Mutating a nanobody against a BrnT family toxin

The target is a BrnT family toxin from Oxalobacteraceae, possibly a single domain of it: MQITFDPEKDKLNRRKHGVSLSRAMDFEWEHAVTWLDQRFEYGESRVCALGMIGVRLHFMAFVEKRGVLRIISLRKANVNEERRYAETT

The starting nanobody, numbered sequentially along its chain, is: QVQLQESGGGLVQAGGSLRLSCAASGQTFSLSRMGWFRQAPGKEREFVALIITWVGKAYYADSVQGRFTISRDNAETTVYLQMNSLKPEDTAVYYCAASTYGYARRESGVDYWGQGTQVTVSS

Structure prediction before any mutation:
């Protein structure tokens, strides 16, 4: 798996959410739930995911192309997302 | 659209080995997960094995861990299930499964199913 991200977006994500985009390397994919972002407006499809990093559920947004994941945002999941995850898994 | 074609099922003696294949065709570039489920008579279809394309790792149900190996041929978008040390309780119809999104370890998260191939393990 290859992960990329914009250093400026990583800086913003750390400031806003307290999480580095580099933590995407620790994302647990076996039990991840993924879906297409319906708010997408342009020619690039954004994927959303709920999955564990360590003992805490996280939300991640990314674009996948030819096995490379460009991470857009990463944060701890909120209550509604935890409920969705529990219902889906 | 994706089509899945399974092969390799059959009758095998307990302790033996069998290799299942699943060839995917169509718009396969969108598949993030491929794997296998199985359904024994009178039972619900259950997860067996999963390979995740962008992670490059395989995951297994506890009941088959250490006996079964899933692998993928990138060039042909074909997955294999090598089944070793087979037991009578492995007797089932085996289904290839593929998904773009969702939760792949549950039936509801599977987008595409193969037709199924029978595996029968005699004692």
């Amino acid at each position: 798996m290859q992960i990329t991200f914009d250093p400026e977006k990583d800086k913003l994500n750390r400031r806003k959410h307290g999480v580095s985009l580099s933590r995407a390397m620790d994302f647990e994919w076996e039990h991840a739930v993924t879906w297409l972002d319906q708010r997408f407006e342009y020619g690039e499809s954004r994927v959303c995911a709920l999955g564990m990093i360590g003992v805490r559920l996280h939300f991640m947004a990314f674009v996948e192309k030819r096995g490379v994941l460009r991470i857009i945002s990463l944060r701890k999941a909120n209550v509604n997302e935890e409920r969705r995850y529990a219902e889906t898994t | 659209q994706v089509q899945l074609q399974e092969s390799g099922g059959g009758l095998v003696q307990a302790g033996g080995s069998l290799r299942l294949s699943c060839a995917a065709s169509g718009q396969t570039f969108s598949l993030s997960r491929m794997g296998w489920f199985r359904q024994a008579p009178g039972k619900e279809r259950e997860f067996v094995a999963l390979i995740i394309t962008w992670v490059g790792k395989a995951y297994y149900a506890d009941s088959v861990q250490g006996r079964f190996t899933i692998s993928r041929d990138n060039a042909e978008t074909t997955v294999y299930l090598q089944m070793n040390s087979l037991k009578p309780e492995d007797t089932a119809v085996y289904y290839c499964a593929a998904s773009t999104y969702g939760y792949a370890r549950r039936e509801s998260g599977v987008d595409y199913w193969g037709q199924g191939t029978q595996v029968t393990v005699s004692s």

All structures and binding effects here are computed and would need confirming by experiment.

The first round makes Thr100Ile in the nanobody's CDR3, and predicted binding is reduced. Both side chains only graze the target's Thr34, so local contacts do not explain the result. Elsewhere, CDR1 gains contacts, while the binder's Trp54 leaves target Glu64 and Leu69, and its Tyr101 leaves Thr34. The starting design remains the parent sequence.

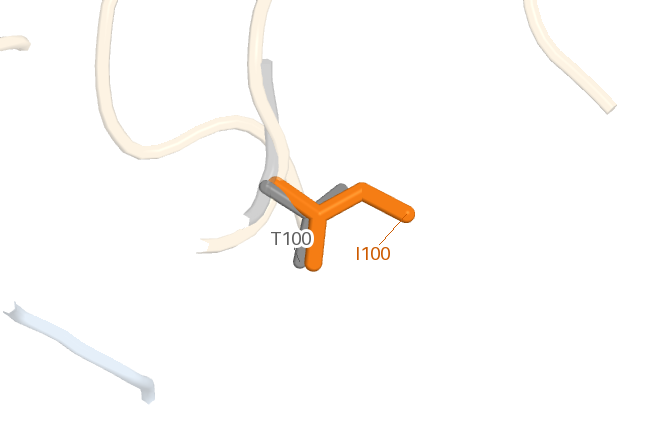
Thr100Ile, with the old side chain gray and the new one orange; target residues, blue in these close-ups, are too distant to appear here. These views use one predicted model apiece and draw its polar contacts as dashes; only those that persist from model to model count as bonds in the text.

Trp54Ile in CDR2 and Tyr101Leu in CDR3 are together predicted to diminish binding. Ile54 keeps the tryptophan's contacts with target Phe62 and Glu64 and adds Val47, but gives up Trp29 and Leu69. Tyr101 lies along target Thr34, Trp35, Leu36 and Val47, whereas leucine hardly meets the surface. The main-chain hydrogen bond between binder Gly102 and target Thr34 also goes. Shrinking both aromatics may leave the strand poorly covered, and neither mutation is kept.

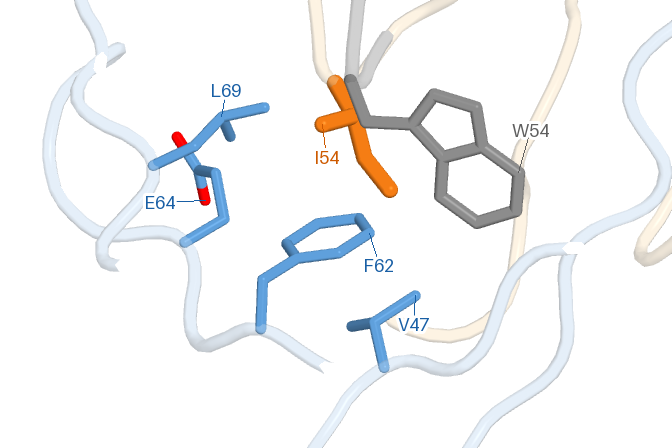
Trp54Ile beside target Val47, Phe62, Glu64 and Leu69.

Combining Tyr59Ile in CDR2 with Tyr101Val and Gly102Gln is predicted to be severely damaging. The variant cannot be placed reliably on the target. In the parent sequence, which stands, Tyr59 rests against target Glu30, Tyr101 covers the strand, and Gly102 pairs with Thr34. Any of these could be the sensitive position.

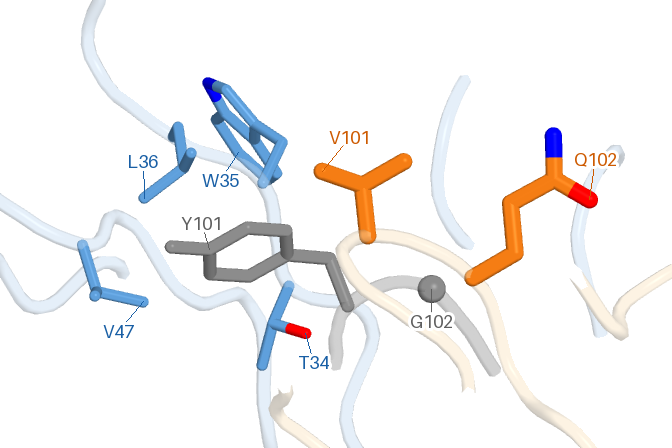
Tyr101Val and Gly102Gln with target Thr34, Trp35, Leu36 and Val47.

With Arg33Ser in CDR1, and Tyr101Trp and Arg106Gln in CDR3, predicted binding is reduced. Again there is no trustworthy pose to read. The mutations alter Tyr101's packing surface and remove arginines that hydrogen-bond to the target, Arg33 to Thr34 and Arg106 to the backbone of Glu87, Thr88 and Thr89. All three are dropped.

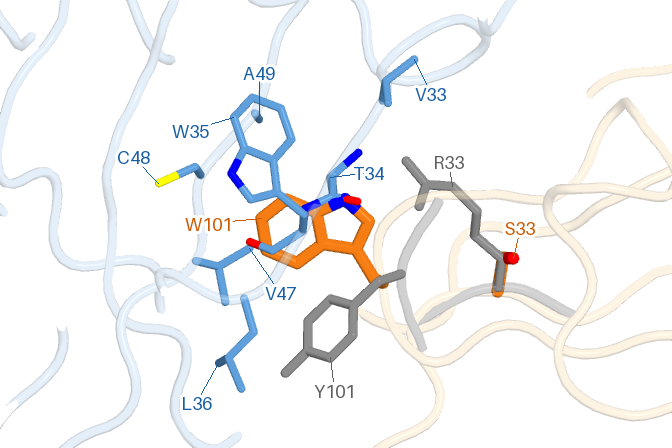
Tyr101Trp and Arg33Ser on the earlier pose, near target Val33 to Leu36 and Val47 to Ala49.

Arg33Gln on its own is predicted to boost binding greatly. Glutamine keeps the hydrogen bond to target Thr34 and adds one to the backbone of Ala32. The binder's Ser32 now bonds to Thr34's side chain and backbone, and its Phe29 meets Leu36. Trp54 moves off target Trp29, Phe62 and Leu69, which binder Val55 now covers. A shorter, neutral amide that both donates and accepts hydrogen bonds probably lets CDR1 settle against the strand. This variant becomes the parent sequence.

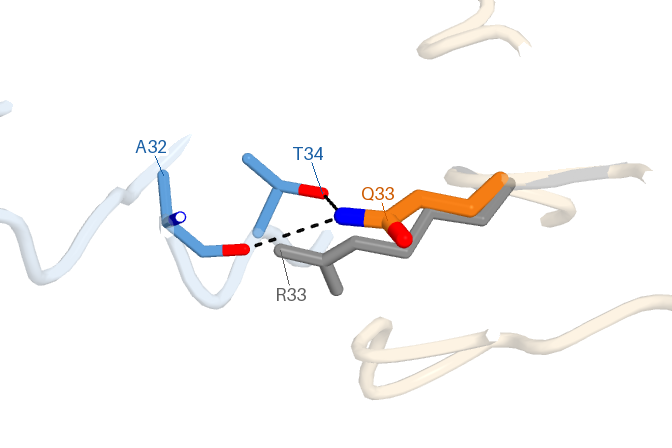
Arg33Gln next to target Ala32 and Thr34.

The next round pairs Ser32Pro with Tyr103Ser in CDR3, and is predicted to be damaging. Proline still touches target Thr34 but has no hydroxyl to make serine's hydrogen bonds. Ser103 loses the tyrosine's bond to target His31 and its packing against His31, Thr88 and Thr89. Either loss could matter, and the pair is discarded.

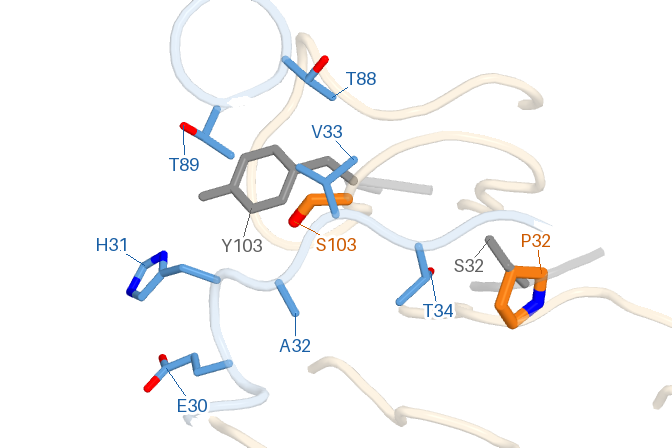
Tyr103Ser and Ser32Pro with target Glu30 to Thr34, Thr88 and Thr89.

Predicted binding is sharply reduced by Tyr101Asn with Gly102Leu. No dependable pose emerges. In the parent sequence, Tyr101 now sits against target Val33, Trp35 and Arg84, a surface that a small amide would probably cover poorly, while leucine adds bulk where Gly102 meets Thr34's backbone. Both original residues stay.

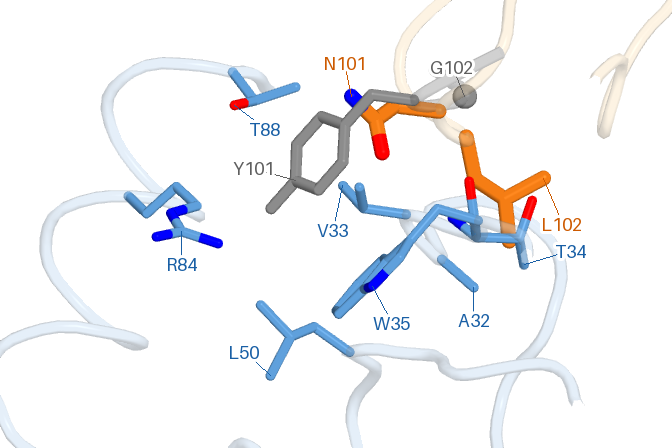
Tyr101Asn and Gly102Leu on the earlier pose, near target Ala32 to Trp35, Leu50, Arg84 and Thr88.

Val55Leu, Thr100Pro and Gly102Arg are jointly predicted to diminish binding heavily, and are set aside. The modelled complex is too uncertain to interpret. Val55 normally fits among target Met1, Trp29, Phe62 and Leu69. Proline restricts the CDR3 backbone and arginine puts a long side chain at the pairing with Thr34, so there are several possible causes.

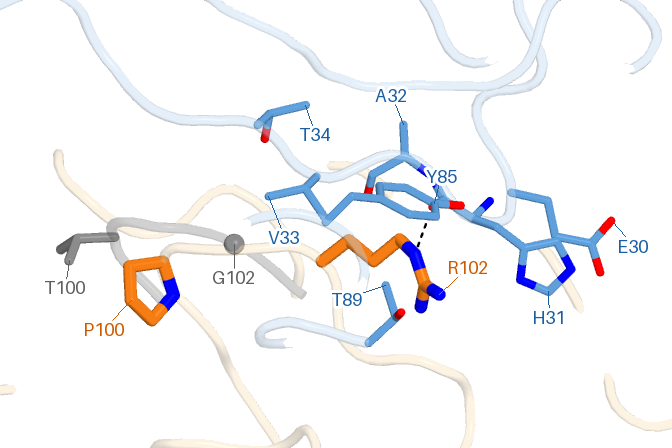
Gly102Arg and Thr100Pro with target Glu30 to Thr34, Tyr85 and Thr89.

Two CDR2 mutations, Trp54Phe and Lys57Leu, are predicted to be advantageous. Phe54 retains the tryptophan's contacts with target Leu36 and Val47 while releasing Trp35. Leu57 meets the same Met1 and Trp29 as lysine, but without bringing a charge to those nonpolar side chains. That better match may help, though the two effects cannot be separated. Both join Gln33 in the parent sequence.

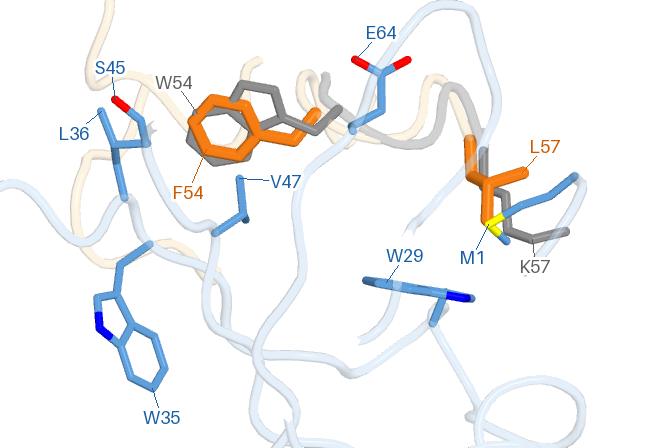
Trp54Phe and Lys57Leu among target Met1, Trp29, Trp35, Leu36, Ser45, Val47 and Glu64.

Ser32Arg is predicted to diminish binding. Serine hydrogen-bonds to target Thr34, whereas arginine finds no lasting partner, and the pose shifts. The binder's Gln33 loses its bonds to Ala32 and Thr34, and Phe54 slides from target Leu36 toward Trp29, Phe62 and Glu64. The short hydroxyl seems to help hold the nanobody in register, and serine is retained.

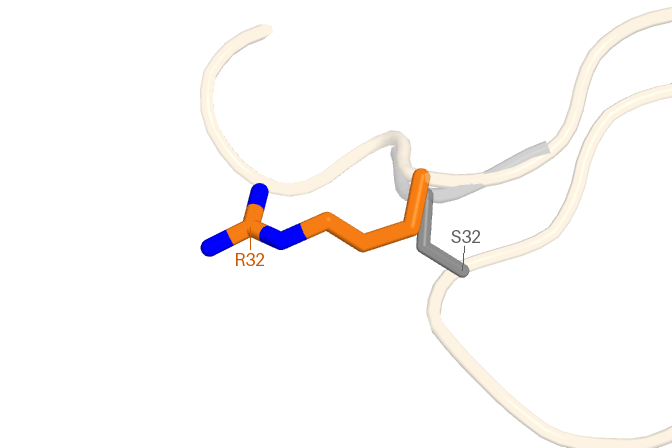
Ser32Arg, with no target residue near enough to be drawn.

Phe54Met, Tyr59Arg and Arg106Tyr together are predicted to be highly damaging. The set replaces the rings lying against target Leu36 and Val47 and against Trp29 and Glu30, along with the arginine bonded to Thr89's backbone. Without a credible pose the cause remains open, and the parent sequence is unchanged.

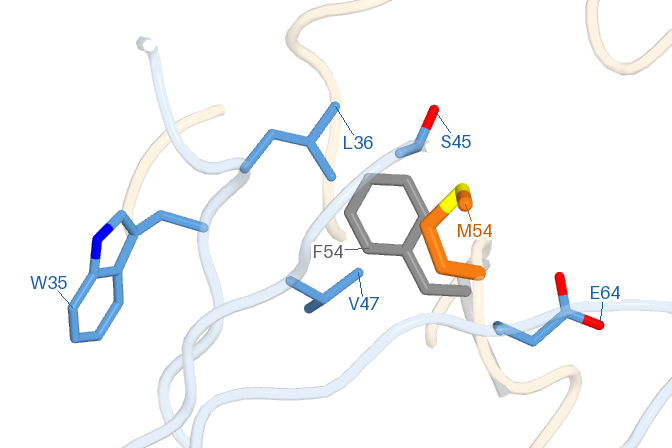
Phe54Met near target Trp35, Leu36, Ser45, Val47 and Glu64.

Val55Ile is predicted to be tolerated, with essentially no change in binding. Isoleucine keeps valine's contacts with target Trp29, Phe62 and Leu69 and also touches Met1. This hydrophobic patch apparently accepts an extra methylene without rewarding it, so valine stays.

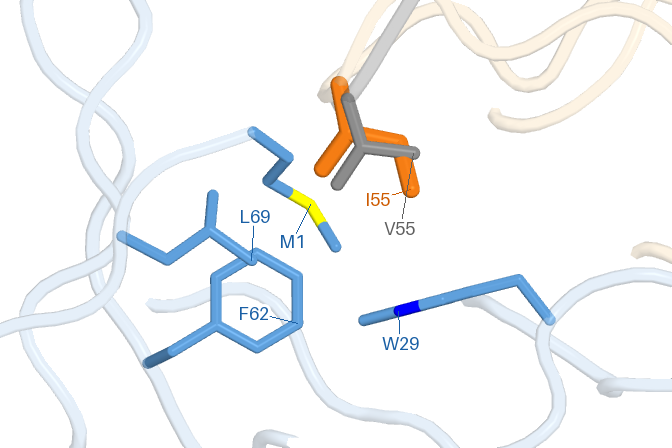
Val55Ile among target Met1, Trp29, Phe62 and Leu69.

With Ser32Leu, predicted binding is reduced. Leucine touches more of the target, spreading over Thr34, Trp35, Leu36 and Val47, but cannot make serine's hydrogen bonds. The binder's Phe54 again leaves Leu36, while Val55 loses Phe62 and Leu57 loses Met1. Extra nonpolar contact seems a poor exchange for a well-placed hydroxyl, and the mutation is not kept.

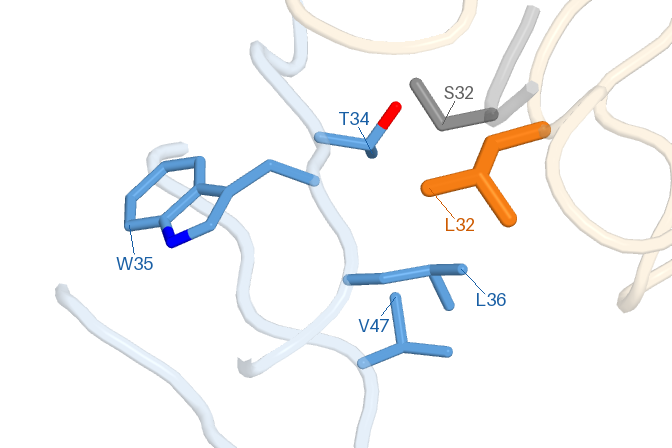
Ser32Leu against target Thr34, Trp35, Leu36 and Val47.

A round of Phe29Lys, Leu57Ile and Gly102Met is predicted to diminish binding severely. Lys29 only brushes target Leu36, where the phenylalanine makes firm contact, while Ile57 preserves the contacts with Met1 and Trp29. Met102 reaches target Thr88 but loses the main-chain pairing with Thr34, and binder Ser32 and Gln33 also lose hydrogen bonds. Disruption along the strand is a likely explanation, though no single mutation can be blamed. None is carried forward.

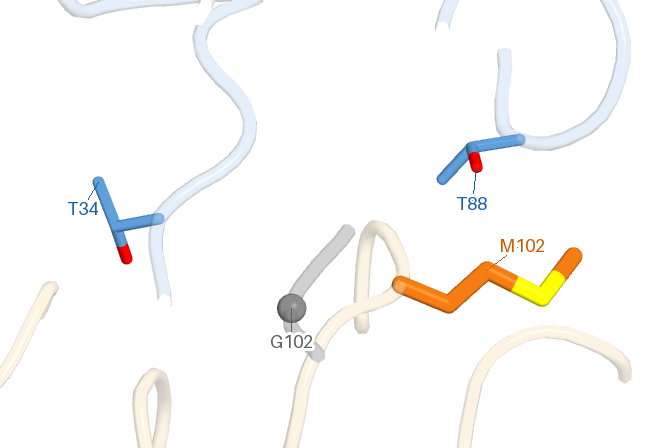
Gly102Met with target Thr34 and Thr88.

Predicted binding is about unchanged after Ser30Ala, Leu57Phe and Tyr103Ser. Binder position 30 remains peripheral, near target Leu36, and Phe57 covers Met1 and Trp29 as leucine does. Ser103 gives up the tyrosine's hydrogen bond and packing, and Arg106 loses its bond to target Thr89. Unless the other mutations compensate, Tyr103 matters less than its contacts suggest, which points to proline as the likelier problem in the earlier Ser32Pro pair. The parent sequence stays as it is.

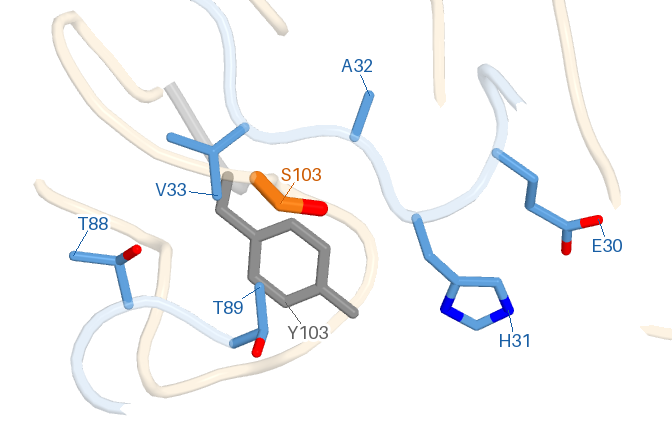
Tyr103Ser near target Glu30 to Val33, Thr88 and Thr89.

Three CDR3 mutations, Ser99Leu, Ala104Leu and Gly109Asn, are predicted to boost binding. None of the original residues makes steady contact with the target, and neither does either leucine. Asn109, however, hydrogen-bonds to the backbone of target Thr88. Binder Arg106 gains a bond to Glu87's backbone, while Tyr103 and Arg105 shed some packing. The benefit could come from these polar contacts at the target's C-terminus or from the leucines shaping the loop. All three enter the parent sequence.

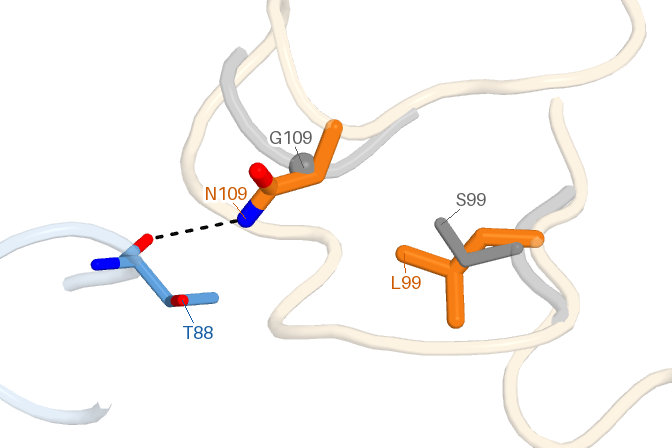
Gly109Asn and Ser99Leu, with target Thr88.

Thr100Ser is predicted to be neutral. Like threonine, serine only skims target Thr34, Trp35 and Leu36. Taken with the earlier isoleucine, this hints that a small polar residue suits the position, although the two were tried in different backgrounds. Threonine is retained.

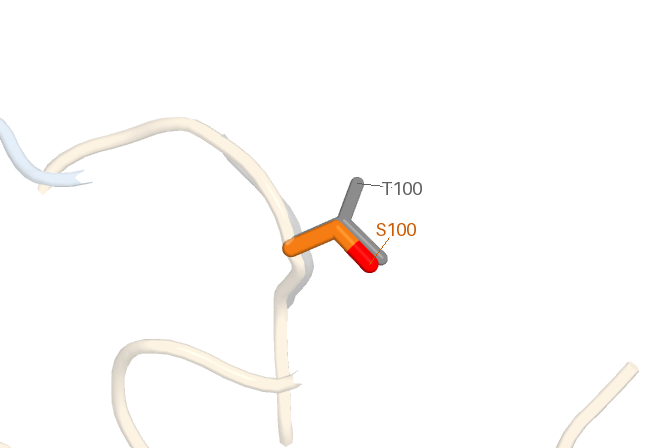
Thr100Ser, with no target residue within drawing range.

Phe29Tyr, Ser32Gly and Arg105Tyr in combination are predicted to be damaging. Tyr29 keeps the contact with target Leu36, but Gly32 forfeits serine's hydrogen bonds to Thr34. Tyr105 replaces the salt bridge to target Glu30 with a hydrogen bond and rests against Glu30 and His31. Losing the hydroxyl fits the other results at position 32, though the missing charge may also contribute. The set is dropped.

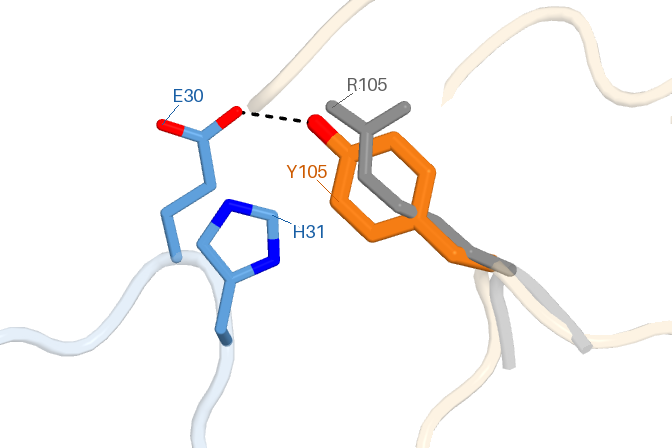
Arg105Tyr beside target Glu30 and His31.

Gly102Leu, now made alone, is predicted to reduce binding drastically. The main-chain bond to target Thr34 survives and leucine adds contact with Thr88. Elsewhere, binder Arg105 gains His31 and Leu57 loses Met1, hardly enough to explain so large a drop. Perhaps a side chain crowds this spot, or the loop needs a backbone conformation that favors glycine. Either would fit the large predicted losses in every variant that replaces Gly102, and glycine stays.

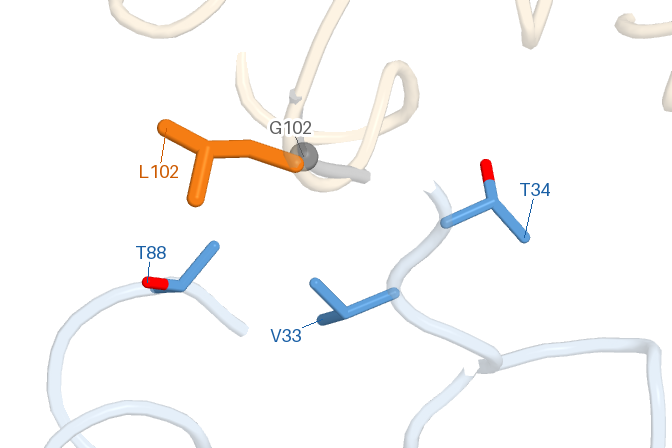
Gly102Leu with target Val33, Thr34 and Thr88.

The best design carries Arg33Gln, Trp54Phe, Lys57Leu, Ser99Leu, Ala104Leu and Gly109Asn. Its interface is confidently modelled, and its predicted binding is greatly improved over the start.

Its sequence is: QVQLQESGGGLVQAGGSLRLSCAASGQTFSLSQMGWFRQAPGKEREFVALIITFVGLAYYADSVQGRFTISRDNAETTVYLQMNSLKPEDTAVYYCAALTYGYLRRESNVDYWGQGTQVTVSS

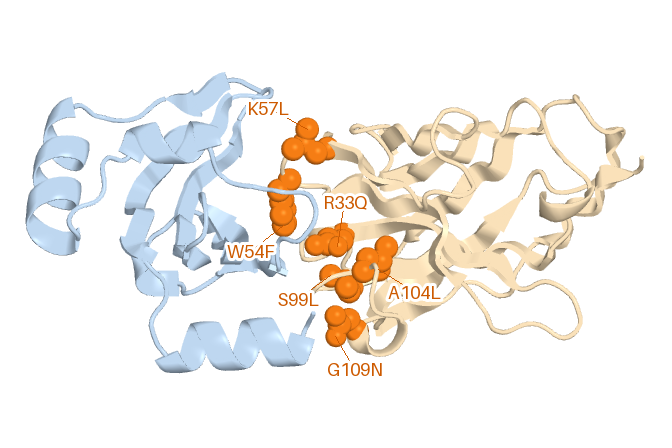
The whole final complex, with the target pale blue, the binder pale orange and side chains that differ from the start as orange spheres.

The predictions favor a binder that makes close hydrogen bonds with the target strand around Thr34. That calls for glycine at binder position 102 to pair with the backbone, a short hydroxyl at 32, and a neutral amide at 33 that also reaches target Ala32. These positions have the clearest support from single mutations.

Around that core, the favored design uses aromatic rings, with Phe29 and Phe54 on target Leu36 and Tyr101 against Val33, Trp35 and Arg84, although these are only tested in combinations. The target's patch of Met1, Trp29, Phe62 and Leu69 takes hydrophobic CDR2 residues: valine or isoleucine at 55 and leucine or perhaps phenylalanine at 57, flanked by Ile52 and Tyr59. At the rim, binder Arg105 pairs with Glu30, Arg106 and Asn109 bond to the target's C-terminal backbone, and Tyr103 appears more replaceable.

The predictions argue against adding a side chain at binder position 102, removing the hydroxyl at 32, keeping arginine at 33 or placing isoleucine at 100. Near Thr34, small residues in the right register are favored over larger ones that simply touch more of the target.